Designing a minibinder against UPF0250 protein HMPREF9465_00657

The target is UPF0250 protein HMPREF9465_00657, from Betaproteobacteria.

Target sequence: MNDNSKPQPDDLTPVMVFPMLNFPIKIMGLNQPEFPVAISELASGHFADFDKGTMTTALSKTGKYLALSIMVNAQSQEQLDNFYRALTAHPMVKVAL

Starting binder: EEEEKEELKELLEEIIEKVEKEKESILQYFKNGRSNFYETIERFYVSAKKVAKNFEKYDVDMLKLLIEQYKEELKEALKKQ

Backbone model:
Amino acid sequence: MNDNSKPQPDDLTPVMVFPMLNFPIKIMGLNQPEFPVAISELASGHFADFDKGTMTTALSKTGKYLALSIMVNAQSQEQLDNFYRALTAHPMVKVAL
Amino acid sequence: EEEEKEELKELLEEIIEKVEKEKESILQYFKNGRSNFYETIERFYVSAKKVAKNFEKYDVDMLKLLIEQYKEELKEALKKQ
Repeated sequence: MNDNSKPQPDDLTPVMVFPMLNFPIKIMGLNQPEFPVAISELASGHFADFDKGTMTTALSKTGKYLALSIMVNAQSQEQLDNFYRALTAHPMVKVAL
Repeated sequence: EEEEKEELKELLEEIIEKVEKEKESILQYFKNGRSNFYETIERFYVSAKKVAKNFEKYDVDMLKLLIEQYKEELKEALKKQ
């Protein structure tokens, strides 16, 4: 029996090292003026050092949808997961990644 | 319109397949402490699979936007940094 029971490469969950600095998040929803403001305020509530001036935007081809990109400094997995949970529950958010 | 949506579905499926093939290589590369890219790839993969599962929910304009964002994320993830 020479099959070594060493960890396989596919047991690959990395050790998560916090803080995760400059973690990129993309949020997509309808193009309405309230959308970037709401996401900036939500991010500021979850990440005390969030700089809303770093938010960038991209329009869909018809202009109907907006993709927001932000950078956050996540201090823990729980903080990051809580933010994604809040995004998923937010009425203006269609997709977050 | 329907032709375009079918083309977008094929594109999305190709993106998901490429992530699946590259996931082991990406994980191995970042195994020892480059976890930001791992977390980004996992969230991208989960999002893409969910969109694919619910593909009919999205109109062409939204699908094009999503695919552009997914392509951008995949390009960044495959870059050496």

Every structure and every effect on binding described here is a model's prediction, not a measurement.

1. Problem: What do N36Q in helix 2 and L65F in helix 3 do to the starting binder? Solution: They give a predicted gain. Q36 keeps the hydrogen bond to the backbone of target L21 and also reaches target F23. F65 retains leucine's contacts with target M28, S60, Y65 and A67 and adds L59 and L66, so the ring may fill this surface better. Neither edit is tested alone; both carry forward in the current lead.

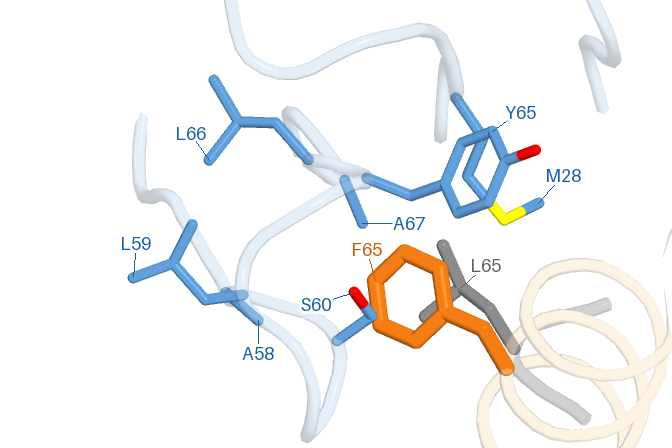
L65F amid target M28, L59, S60, Y65, L66 and A67, with the old side chain gray, the new one orange and target residues blue. These views use one predicted model apiece and draw its polar contacts as dashes; some don't hold up in repeat predictions, and the text doesn't count them.

2. Problem: How does the current lead fare with E39Q, S47G and F65I? Solution: It is predicted to bind far worse. In helix 2, Q39 lacks glutamate's salt bridge to target K6 and hydrogen bond to Q77, and G47 leaves target L97. The smaller I65 touches only target S60 and A67.

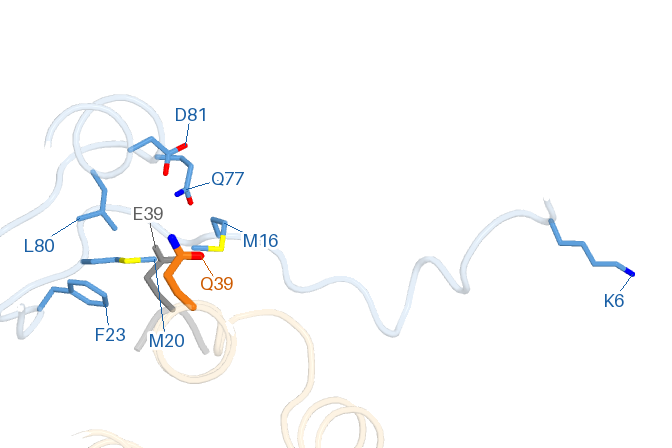
E39Q with target K6, M16, F23 and Q77.

3. Problem: What follows from S35P, E39G and F65Y? Solution: Predicted affinity decreases sharply. In helix 2, P35 cannot donate serine's hydrogen bond to the backbone of target V17, and G39 only grazes the target. The binder shifts, and its Y65 retains just target M28 and A67.

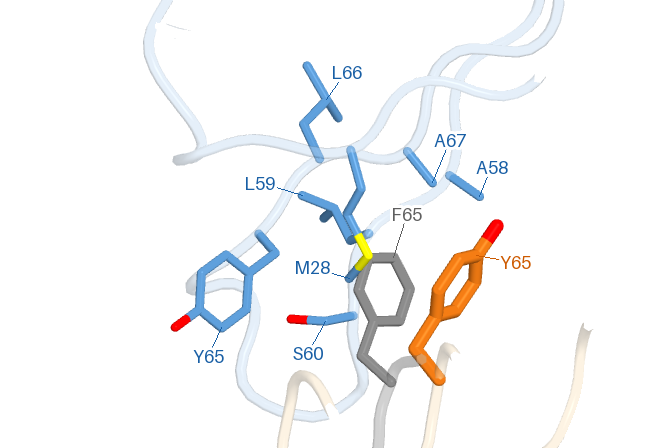
F65Y with target M28, S60, Y65 and A67.

4. Problem: How do the aromatic edits Q36F, E39Y and F65Y compare with the current lead? Solution: The variant is less likely to bind, by the model. F36 still rests on target M20 and F23, but its ring cannot hydrogen-bond to L21. Y39 trades target Q77 for D81 as a hydrogen-bond partner. The binder again shifts, with its tyrosine at 65 covering less than phenylalanine did.

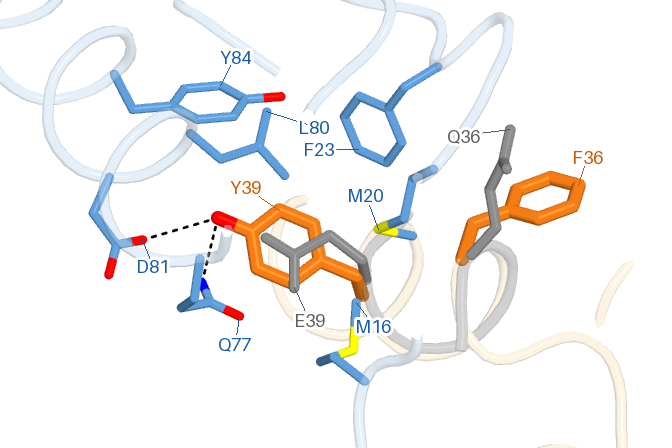
E39Y and Q36F with target M20, F23, Q77 and D81.

5. Problem: What is the effect of Q36M, Y38F and E39S, all in helix 2? Solution: The result is a large predicted loss. M36 gives up the backbone bond to target L21, F38 loses target M16, and the short S39 no longer reaches target Q77 or L80. Polar groups with enough reach seem to matter here.

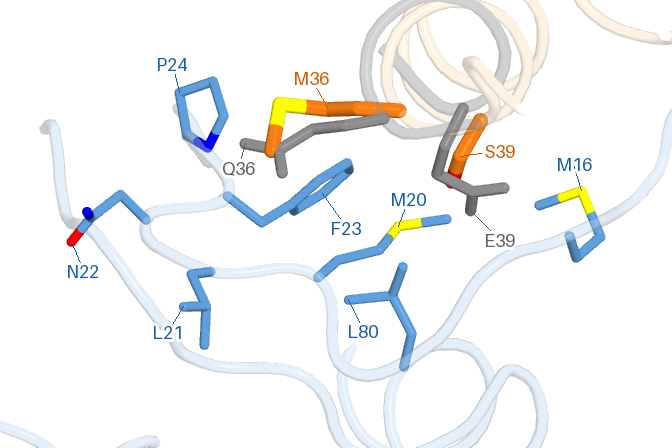
E39S and Q36M with target M20, L21, F23 and L80.

6. Problem: What happens with F30L in a loop and V51R in helix 2? Solution: The pair is predicted to weaken binding greatly. L30 moves from target P14 and V15 to T13 and P14. R51 stays against target V95 and adds a hydrogen bond to the backbone of K94. These contacts do not explain so large a drop.

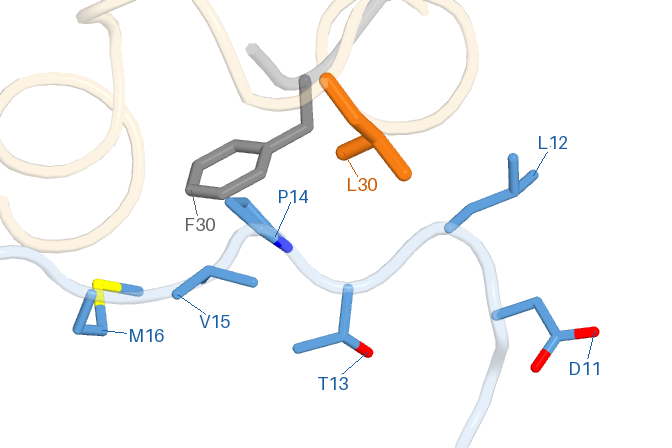
F30L with target T13, P14 and V15.

7. Problem: Where do Y38F, R43Y and K50I in helix 2 leave the design? Solution: It is far less likely to bind, by the model. Y43 gains packing and hydrogen bonds around target Q77, L80 and D81, but forfeits arginine's salt bridge to D81. F38 comes away from target P14 and M16, and I50 from target N2. The new contacts apparently cannot offset these losses.

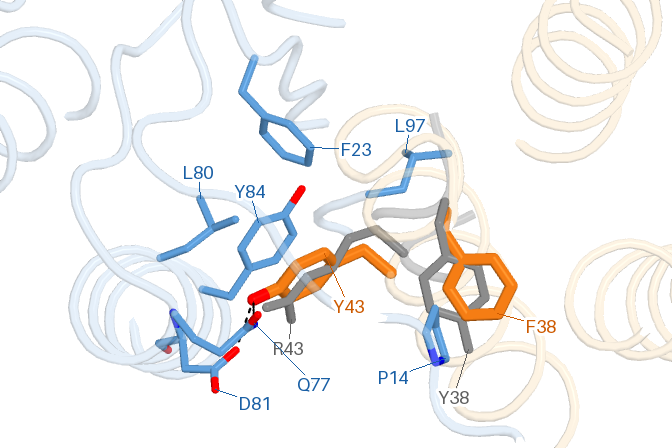
R43Y and Y38F with target P14, L80, D81 and Y84.

8. Problem: What do L27I, V51T and E73Q, one in each helix, bring? Solution: They bring a large predicted loss. I27 moves from target P14 to L12, and the more polar T51 scarcely meets hydrophobic target V95. Q73 still lies against target K26 and L97, but without a charge it loses the salt bridge to K26.

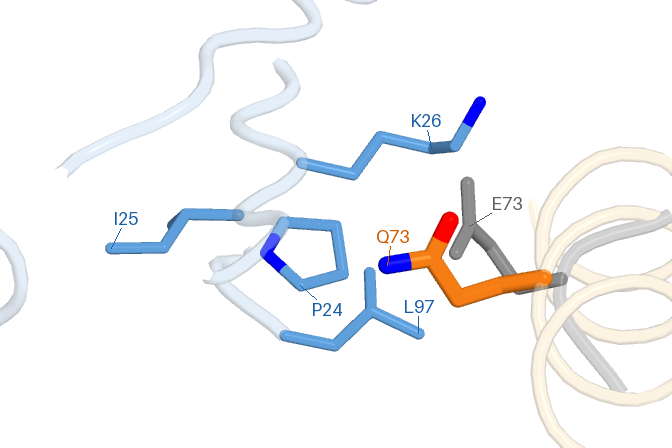
E73Q with target K26 and L97.

9. Problem: How does the binder respond to L27Y, the loop edit N32P and D61E in helix 3? Solution: Predicted affinity increases. Y27 keeps the contact with target P14, and P32 brushes target V17. The longer E61 hydrogen-bonds to target S60 and T62 and to the backbone of K61 and T62, restoring bonds that D61 made in the starting binder but lacked after variant 1. That plausibly helps, though no edit is isolated. All three join the current lead.

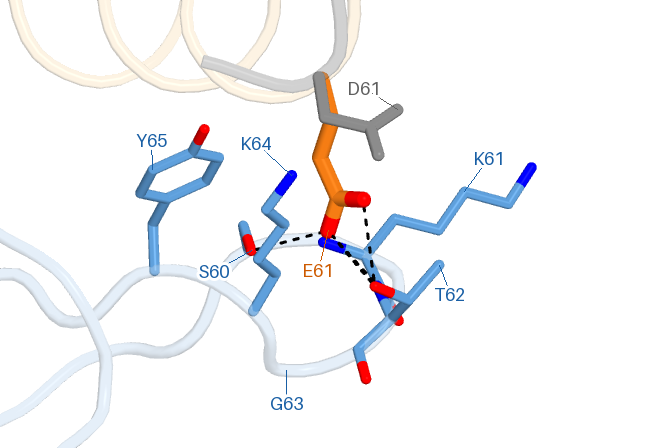
D61E with target S60, K61, T62 and Y65.

10. Problem: How does this new lead fare with Y27T, F65L and Q69F? Solution: It is predicted to bind worse. T27 loses target P14, and L65 holds only target M28 and S60. In helix 3, F69 packs where glutamine did but cannot hydrogen-bond to target K26.

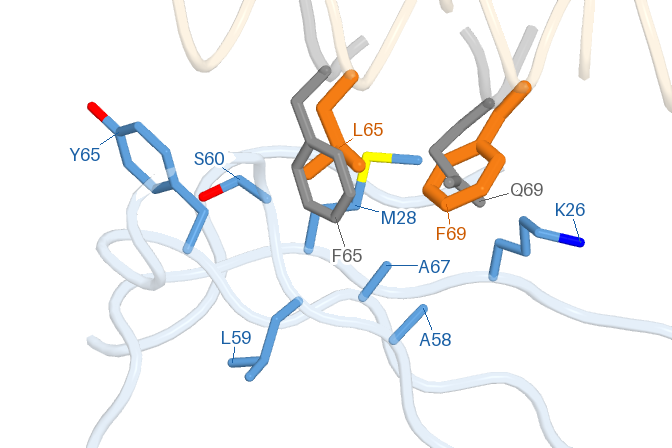
F65L and Q69F with target K26, M28, S60 and A67.

11. Problem: What comes of I26L in helix 1, together with P32A and E39A? Solution: Predicted affinity decreases steeply. L26 and A32 lose only faint contacts, while A39 loses target Q77 and L80. The lead's E39 sits near the like charge of target D81, yet every variant replacing it is predicted to bind worse, suggesting that its contacts outweigh the repulsion.

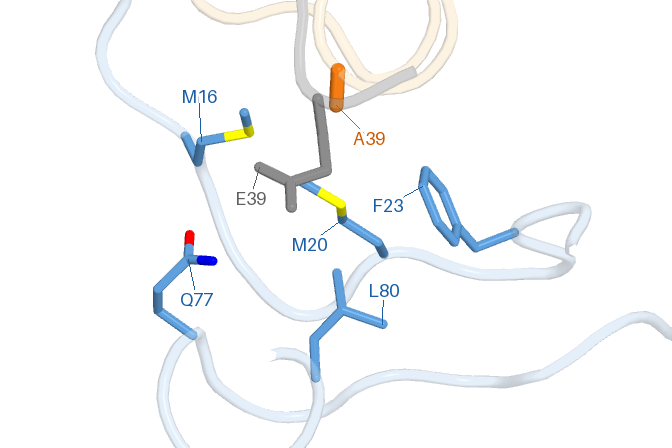
E39A with target F23, Q77 and L80.

12. Problem: What is the effect of M62E and Q69E in helix 3? Solution: The effect is a predicted loss. E62 forms a salt bridge with target K94, and E69 with target K26. However, E69 leaves target A67, and binder S47, V51 and Y58 lose their packing on target L97 or V95. Salt bridges that compete with water may not repay lost hydrophobic contact.

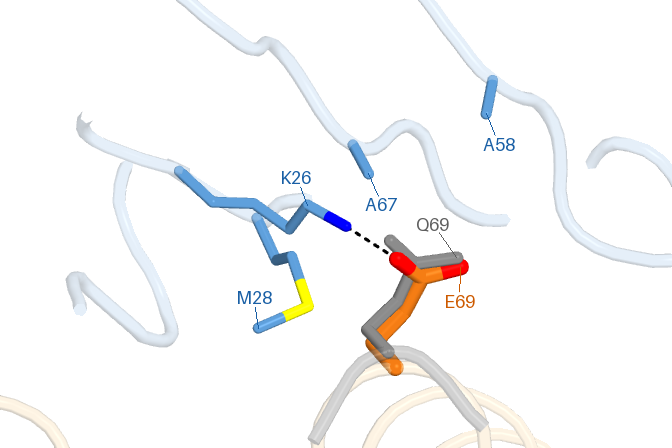
Q69E with target K26, M28 and A67.

13. Problem: What if M62E comes with S47A instead? Solution: This pairing is predicted to weaken binding greatly. E62 again pairs with target K94, while binder V51 and Y58 again leave target V95. Lacking a hydroxyl, A47 loses the hydrogen bond to the backbone of target A96, which may help position helix 2.

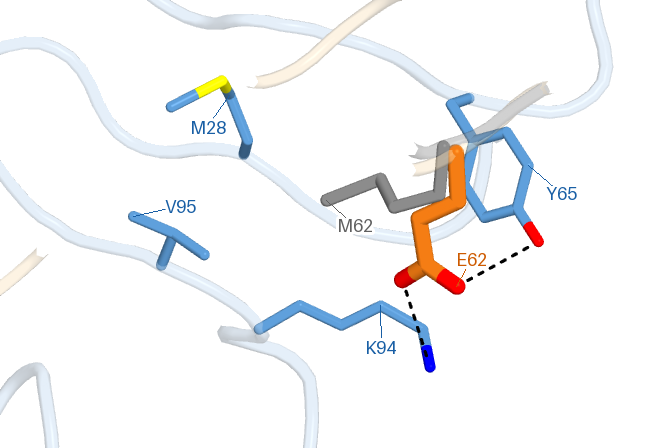
M62E with target Y65, K94 and V95.

14. Problem: What do T40A in helix 2 and D59E in a loop change? Solution: Predicted affinity stays about the same. A40 sits more firmly against target F23, and E59 preserves the salt bridge to target K64 and hydrogen bond to target Y65. Either acid seems to serve here. The current lead is retained.

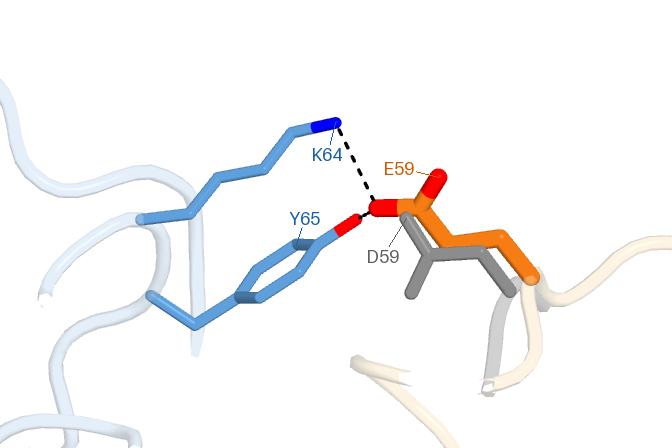
D59E with target K64 and Y65.

15. Problem: How do F30L, F65Y and E73G fare together? Solution: The variant is predicted to bind worse. This time L30 keeps target P14 and V15, but G73 loses target K26 and L97. Tyrosine at binder position 65 once more holds only target M28 and A67, perhaps because its hydroxyl fits poorly.

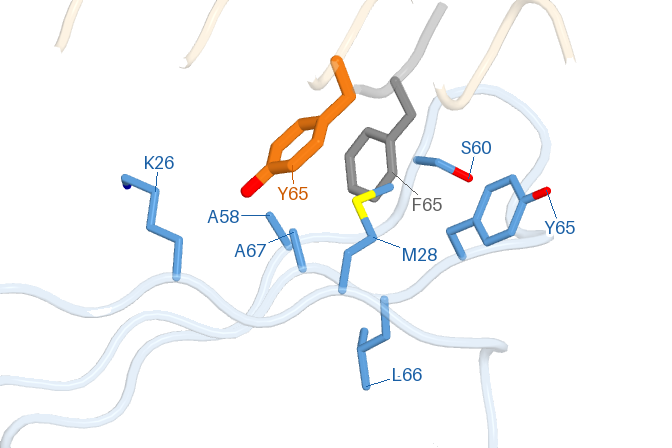
F65Y with target M28, S60, Y65 and A67.

16. Problem: What results from F30V and, in helix 3, E72P? Solution: A large predicted loss results. The smaller V30 keeps target P14 but not V15. E72 only grazed target K26, so proline more likely matters by distorting the helix. Packing on target V95 and L97 also thins.

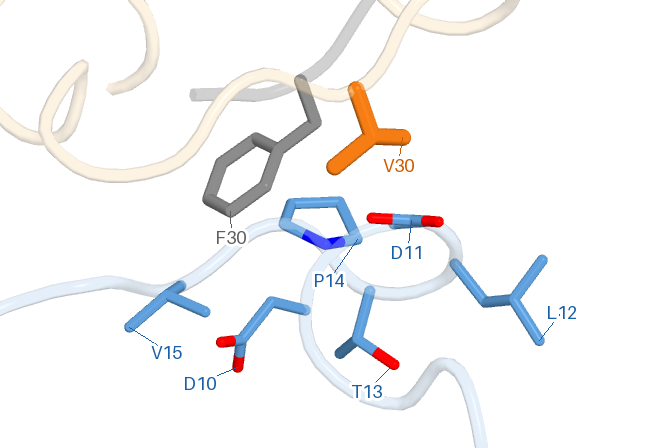
F30V with target P14 and V15.

The best design overall is variant 9, carrying L27Y, N32P, N36Q, D61E and L65F. It has a confidently modelled interface and is predicted to bind far better than the starting binder.

Final binder: EEEEKEELKELLEEIIEKVEKEKESIYQYFKPGRSQFYETIERFYVSAKKVAKNFEKYDVEMLKFLIEQYKEELKEALKKQ

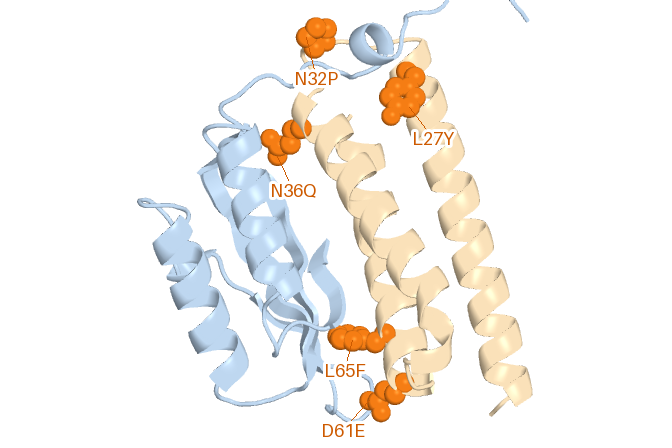
The final complex, with the target pale blue, the binder pale orange and side chains that differ from the start as orange spheres.

What does this target want from a binder? Since edits always came in groups, each preference is an inference. On helix 3, the predictions favor phenylalanine at 65, spread over the target's strand surface around M28 and A67. They favor glutamate at 61 for the target's S60 to T62 loop, Q69 and E73 facing target K26, and either acid at the nearby loop position 59 for target K64.

On helix 2, they favor hydrogen bonding from S35, Q36 and S47 to exposed target backbone, E39 reaching target Q77, and R43 pairing with target D81. Binder Y27, F30 and Y38 supply rings for the target's P14 to M16 loop, while binder F44, V51, Y58, L66 and Y70 cover hydrophobic target V95 and L97.

The predictions argue against replacing E39, putting tyrosine or a smaller side chain at 65, introducing glycine or proline into the contacting helices, and adding salt bridges at the expense of existing packing.